Side-chain swaps in a minibinder for UPF0125 protein ENK40_05080

The starting design is an 85-residue minibinder with a helix and four strands. Its sheet lies against strands and loops of the target, the gammaproteobacterial UPF0125 protein ENK40_05080, and also meets a target helix.

Target sequence: MADKIHVEVAYAREDRQKIIGLEVEEGTTLEQAILQSGILDDFPEIDLSKNKVGIFGKISKRDAVLRENDRVEIYRPLIADPKASRRKRAEKKSRTSEAAETTN

Starting design: GGYSPNEARFKQQATDVLSEKEPGYMPRLLSIEEGDDEDEDGNLYYKAIVLFSPKKDPRDVKIYLYLITVDKNYNVSATKIRRLQ

Predicted starting complex, target first:
Amino acid sequence: MADKIHVEVAYAREDRQKIIGLEVEEGTTLEQAILQSGILDDFPEIDLSKNKVGIFGKISKRDAVLRENDRVEIYRPLIADPKASRRKRAEKKSRTSEAAETTN
Amino acid sequence: GGYSPNEARFKQQATDVLSEKEPGYMPRLLSIEEGDDEDEDGNLYYKAIVLFSPKKDPRDVKIYLYLITVDKNYNVSATKIRRLQ
């Protein structure tokens, strides 16, 4: 008799969120649970070559083996660096002012 | 790959602030995106989709939309916008 574990797969965007519970065989990997859950059918924008995945907030490899009660989390792309954000906004602001001043 | 050092630091700062918002729950940042332009006070705004789960029983989850604010001194604060699930 194959031993089963309960895991969850979660993905969210602002307009739609899903947390899918499923039973999988012991030894199931993170990627296998994502595929078995059907969540990719619900969210066709997910691309496992681009979206980072993790277990309980820690980025994990797609071949990581799951344990009982693990939650696989599929993250939307994250680019959040406040120092870089301030530089980009300051540069954008200066570029806009320069463009206005150089209008023929 | 992981996050850059600055991204990892910000993620940790946001997570620490969020952990105080739902006592007994752990936050998981499913998404964080830079918001609109910086306001007149020099604050940066990010919209975050945050999954909260209990430390003891992961099946009781809440998903919220949060505004993450970073001031000029890089202090991070979080304001709940609404519950998503």

All structures and binding effects here are computed, so experiments might tell a different story. Swaps are made in the template, meaning the best binder so far, and residues belong to the binder unless labelled as the target's.

1. Q: Loop residues Gly1 and Arg59 only graze target Lys52 and Glu8, respectively. Does G1D/R59K improve affinity? A: No, predicted affinity is steady, and the template stays. Asp1 grazes target Lys52 and Ile59, while Lys59 has no lasting partner, so both seem peripheral.

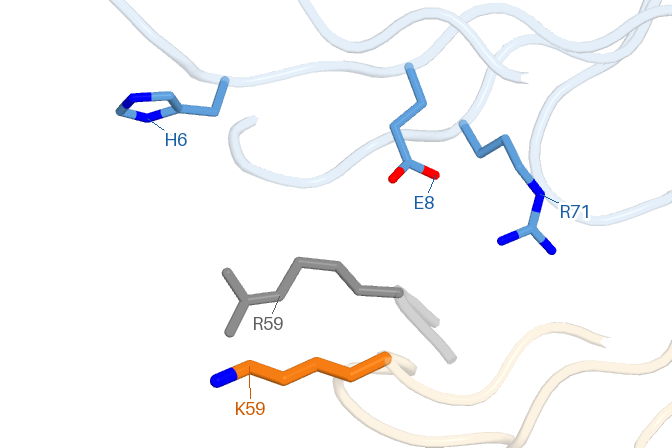
R59K near target His6, Glu8 and Arg71, with the old side chain gray, the new one orange and target residues blue. Each close-up shows one of several predicted models, with close polar atoms joined by dashes; only those that persist from model to model count as bonds in the text.

2. Q: Helix residue Glu7 rests on target Asp81, while Tyr46 in strand 2 touches target Ala80 and Pro82 and hydrogen-bonds to target Ser85. With E7M/Y46V, is binding tightened or loosened? A: Loosened, by the prediction. Met7 shifts to target Leu78 and Ala80, and Val46 only brushes target Pro82. Losing tyrosine's ring and hydroxyl may hurt, though either swap could be responsible.

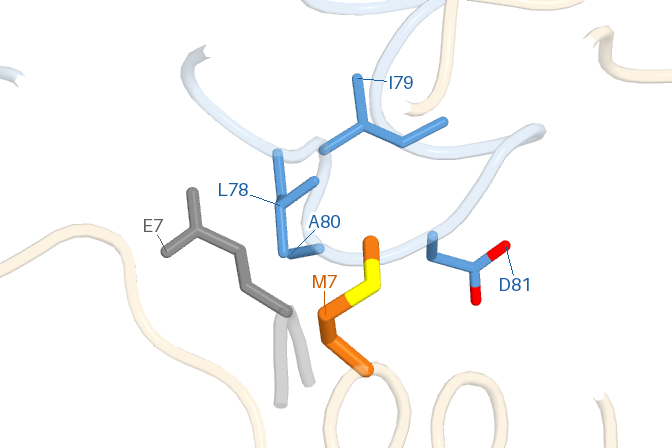
E7M beside target Leu78, Ile79, Ala80 and Asp81.

3. Q: Ile32 in strand 1 touches target Leu78 and Ala80; loop residue Pro58 touches target Phe56 and bonds through its backbone to target Arg71. Is this binder improved by I32V/P58K? A: It appears so in the model, and this becomes the template. Val32 keeps target Leu78 and forms backbone hydrogen bonds with target Pro77 and Ile79, while Lys58 keeps target Phe56. The smaller valine may let the backbones approach.

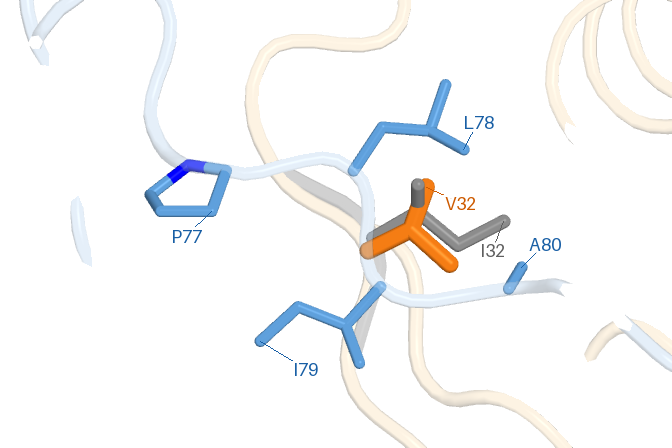
I32V beside target Pro77, Leu78, Ile79 and Ala80.

4. Q: Loop residue Ser4 skims target Asp81, and Val32 pairs with the target backbone. Does S4P/V32M improve affinity? A: No, predicted affinity drops. Pro4 has no stable contact, and Met32 touches target Ala80 without the backbone bonds. A long, flexible side chain may fit poorly here, although proline could also contribute.

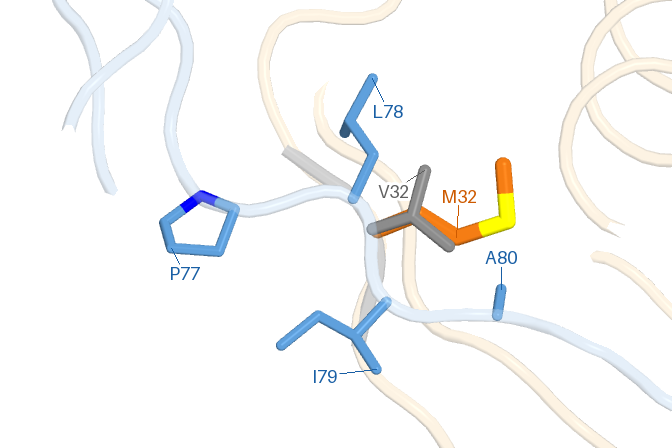
V32M beside target Pro77, Leu78, Ile79 and Ala80.

5. Q: Glu7 now lies against target Leu78, and Leu84 in strand 4 against target Gln17. With E7R/L84S, is binding tightened or loosened? A: Greatly loosened, as modelled. Arg7 adds a hydrogen bond to the backbone of target Leu78, but Ser84 disengages, Tyr3 loses contacts and Asn6 loses its bond to target Asp81. Both charge reversal and lost packing are plausible causes.

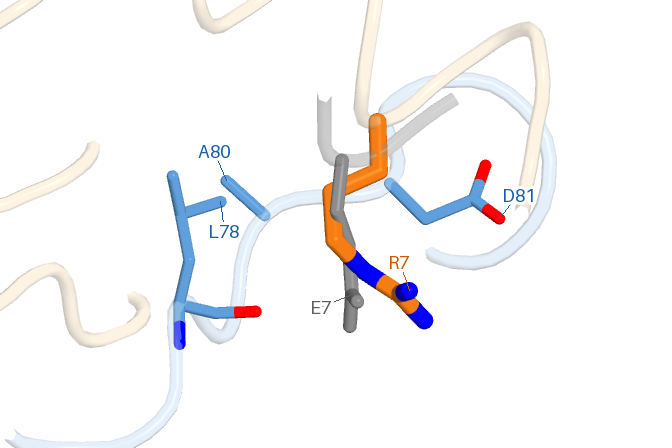
E7R beside target Leu78, Ala80 and Asp81.

6. Q: Ser53 in strand 2 hydrogen-bonds to target Arg71, and Val61 in strand 3 touches target Ile19. Is this binder improved by S53D/V61F? A: It appears not; predicted binding hardly changes. Phe61 keeps the same partner. Asp53 forms a salt bridge with target Arg71, perhaps offset by repulsion from nearby target Glu73.

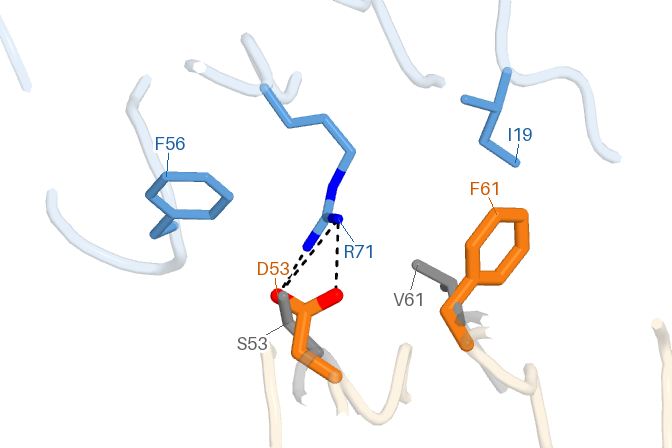
S53D/V61F with target Ile19, Phe56 and Arg71.

7. Q: Ser31 in strand 1 rests on target Arg76, and loop residue Asn43 grazes target Arg86. Does S31F/N43W improve affinity? A: No, computed affinity drops. Neither ring finds a new partner, and Val32 loses both backbone bonds, suggesting that added bulk disturbs the fit.

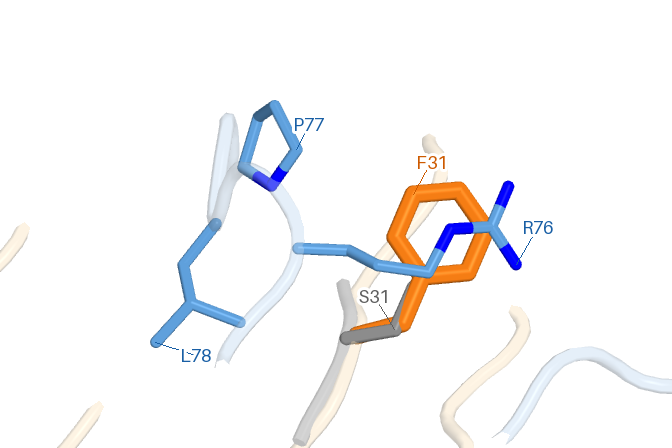
S31F beside target Arg76, Pro77 and Leu78.

8. Q: Glu34 in strand 1 hydrogen-bonds to target Ser85, and Ile63 in strand 3 touches target Ile19. With E34N/I63Q, is binding tightened or loosened? A: Much loosened, by the prediction. Asn34 only skims target Ile79, Gln63 moves to target Gln17, and Tyr46 also loses its bond to target Ser85. The design probably suffers from weakening polar and nonpolar contacts together.

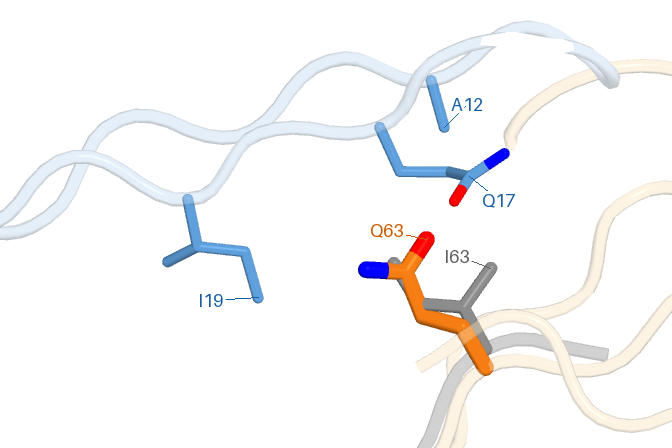
I63Q near target Ala12, Gln17 and Ile19.

9. Q: Loop residues Glu38 and Asn43 lightly touch target Arg89 and Arg86, respectively. Is this binder improved by E38N/N43E? A: It appears not; modelled binding is similar. Asn38 remains marginal, and Glu43 bonds through its backbone to target Arg89. Moving a negative charge within this loop may be an even trade.

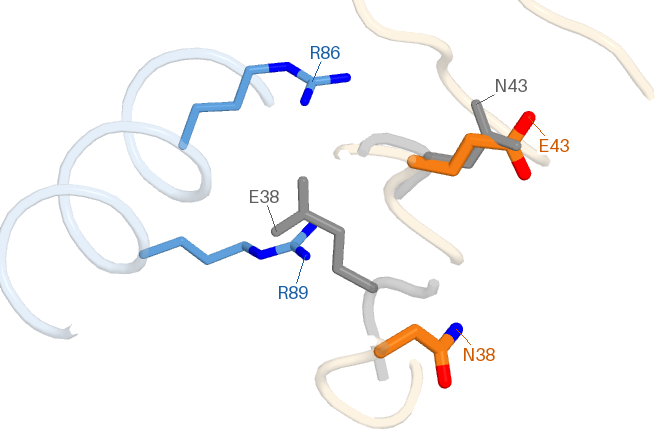
E38N/N43E near target Arg86 and Arg89.

10. Q: Arg28 in strand 1 lies against target Phe56 and Gly57, bonds to the former's backbone and forms a salt bridge with target Glu73. Loop residue Asp41 has no lasting contact. Does R28S/D41N improve affinity? A: Yes, predicted affinity improves, giving a new template. Ser28 hydrogen-bonds to target Glu73 and the backbone of target Gly57, while Asn41 stays free. Met26 now reaches target Phe56, and Lys11 bonds to target Gly57, possibly because serine leaves more room.

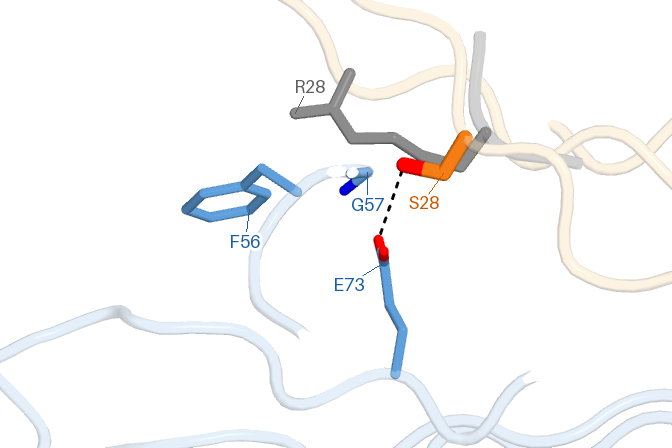
R28S beside target Phe56, Gly57 and Glu73.

11. Q: Ser31 touches target Arg76, while Ser53 touches target Phe56 and bonds to target Arg71. With S31G/S53A, is binding tightened or loosened? A: Seemingly neither, in the model. Gly31 and Ala53 only brush those arginines, suggesting that neither hydroxyl is essential.

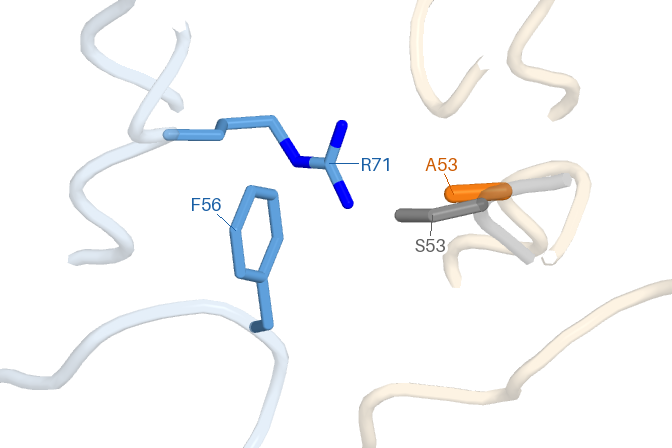
S53A near target Phe56 and Arg71.

12. Q: Pro54 in strand 2 and Tyr64 in strand 3 make no persistent target contact. Is this binder improved by P54D/Y64I? A: It appears so by prediction, and this design becomes the template. Neither new residue engages the target, so their contacts do not explain the gain. The effect may be indirect, since Arg59 now touches target His6 and hydrogen-bonds to target Asn69.

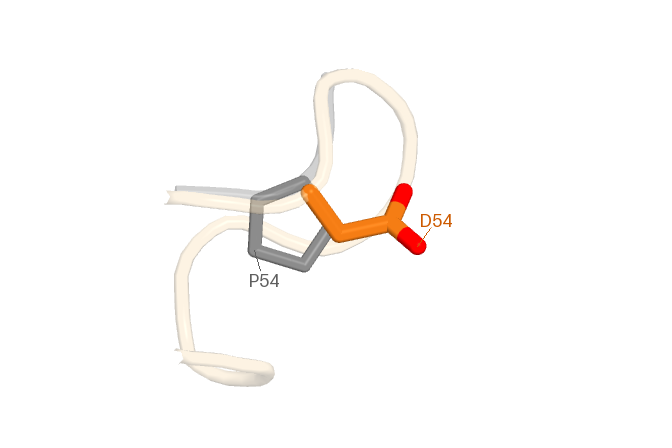
P54D, with no target residue close enough to draw.

13. Q: Leu44 in strand 2 meets target Pro82, Ser85, Arg86 and Arg89, and Leu84 meets target Gln17. Does L44F/L84F improve affinity? A: No, computed affinity is steady. Phe44 keeps only target Ser85 and Arg86, while Phe84 adds target Glu14, so losses and gains may cancel.

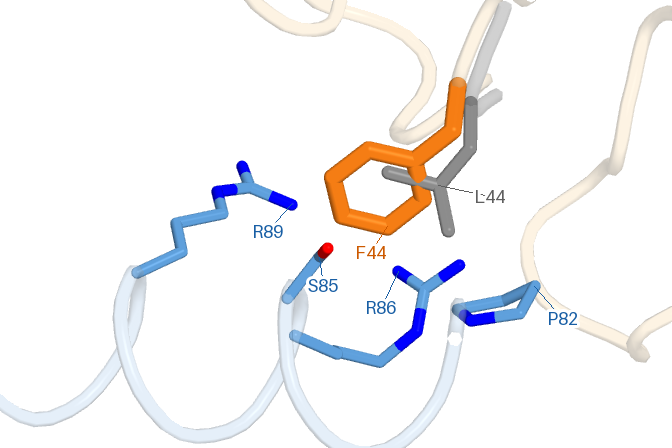
L44F beside target Pro82, Ser85, Arg86 and Arg89.

14. Q: Helix residue Lys11 bonds to the backbone of target Gly57, and Val61 touches target Ile19. With K11Y/V61W, is binding tightened or loosened? A: Seemingly neither, as predicted. Tyr11 gives up that bond, while Trp61 spans target Ile19 and Arg71, perhaps merely replacing contacts that Ile63 and Leu51 lose.

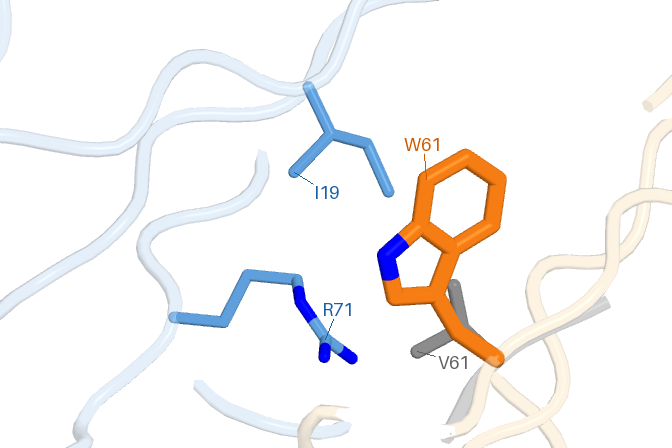
V61W beside target Ile19 and Arg71.

15. Q: Met26 in strand 1 touches target Phe56, and Tyr74 in strand 4 touches target Pro82, Lys83 and Arg86. Is this binder improved by M26E/Y74F? A: It appears not; expected binding stays level. Glu26 disengages and Phe74 keeps only target Pro82, but renewed backbone bonds at Val32 may compensate.

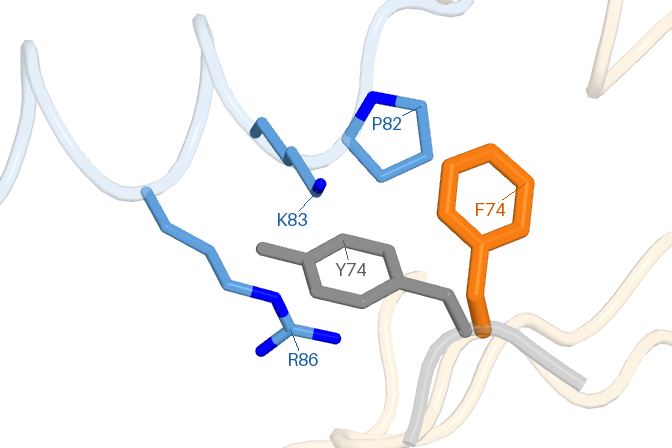
Y74F near target Pro82, Lys83 and Arg86.

16. Q: Leu65 in strand 3 rests on target Glu14, and Leu84 on target Gln17. Does L65I/L84Y improve affinity? A: No, predicted affinity drops. Both contacts persist, and Tyr84 adds packing and a hydrogen bond to the backbone of target Glu14. However, Leu44, Val61 and Ile63 each lose a contact, so the sheet may sit less snugly.

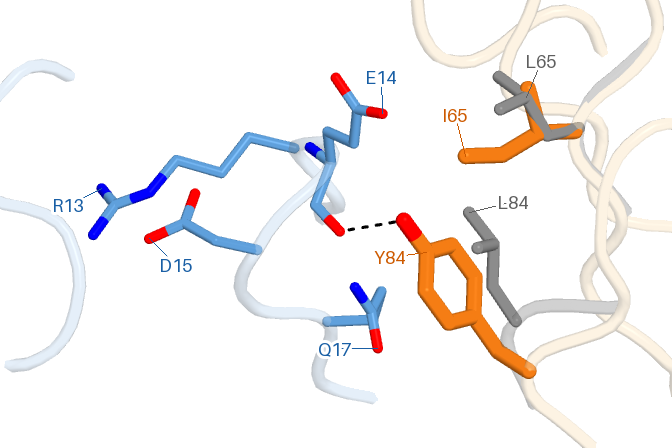
L65I/L84Y near target Arg13, Glu14, Asp15 and Gln17.

17. Q: Met26 lies against target Phe56, and loop residue Asp36 grazes target Arg89. With M26F/D36E, is binding tightened or loosened? A: Seemingly neither, as computed. Phe26 keeps its partner, and Glu36 bonds through its backbone to target Arg89. Both swaps largely preserve the chemistry, which may explain the similar result.

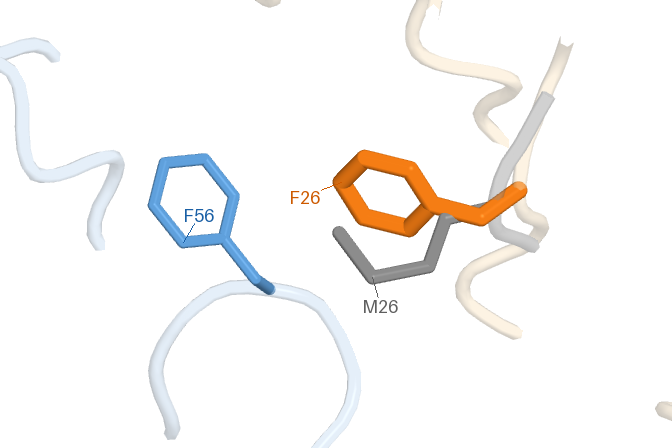
M26F beside target Phe56.

The best overall is design 12, which carries R28S/I32V/D41N/P54D/P58K/Y64I. It is predicted to bind far better than the start, and its interface is modelled with confidence.

Final design: GGYSPNEARFKQQATDVLSEKEPGYMPSLLSVEEGDDEDENGNLYYKAIVLFSDKKDKRDVKIILYLITVDKNYNVSATKIRRLQ

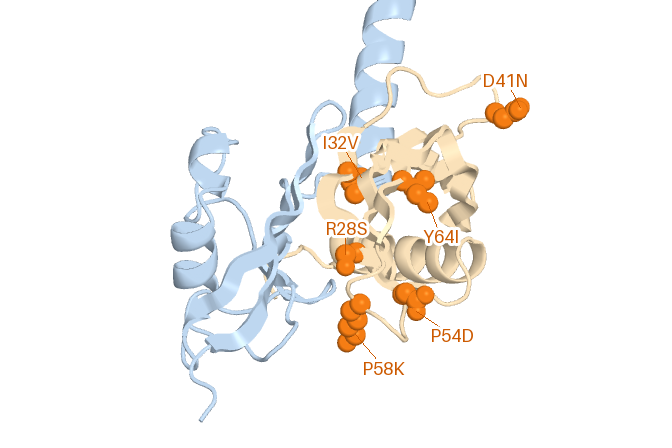
The final complex, with the target pale blue, the binder pale orange and side chains that differ from the start as orange spheres.

For this target, the predictions favor nonpolar and aromatic side chains in two patches: Phe10, Leu44, Tyr46 and Tyr74 around target Ala80 to Arg86, and Ile49, Leu51, Val61, Ile63 and Leu84 along target Ala12 to Ile19. Leu30 pairs with the backbone of target Arg76. Polar partners complete the interface, with Glu33 at target Arg76, Glu34 at target Ser85, and Lys47 and Arg82 at target Glu14.

The predictions also favor a small polar residue at binder position 28 and a compact valine at 32, while larger rings at 26, 44 and 61 bring no evident gain. They argue against replacing Glu7, shortening Glu34 or Tyr46, adding bulk at 31 or 32, and putting polar groups at 63 or 84. Because every swap comes paired with another, each single-position preference remains an inference.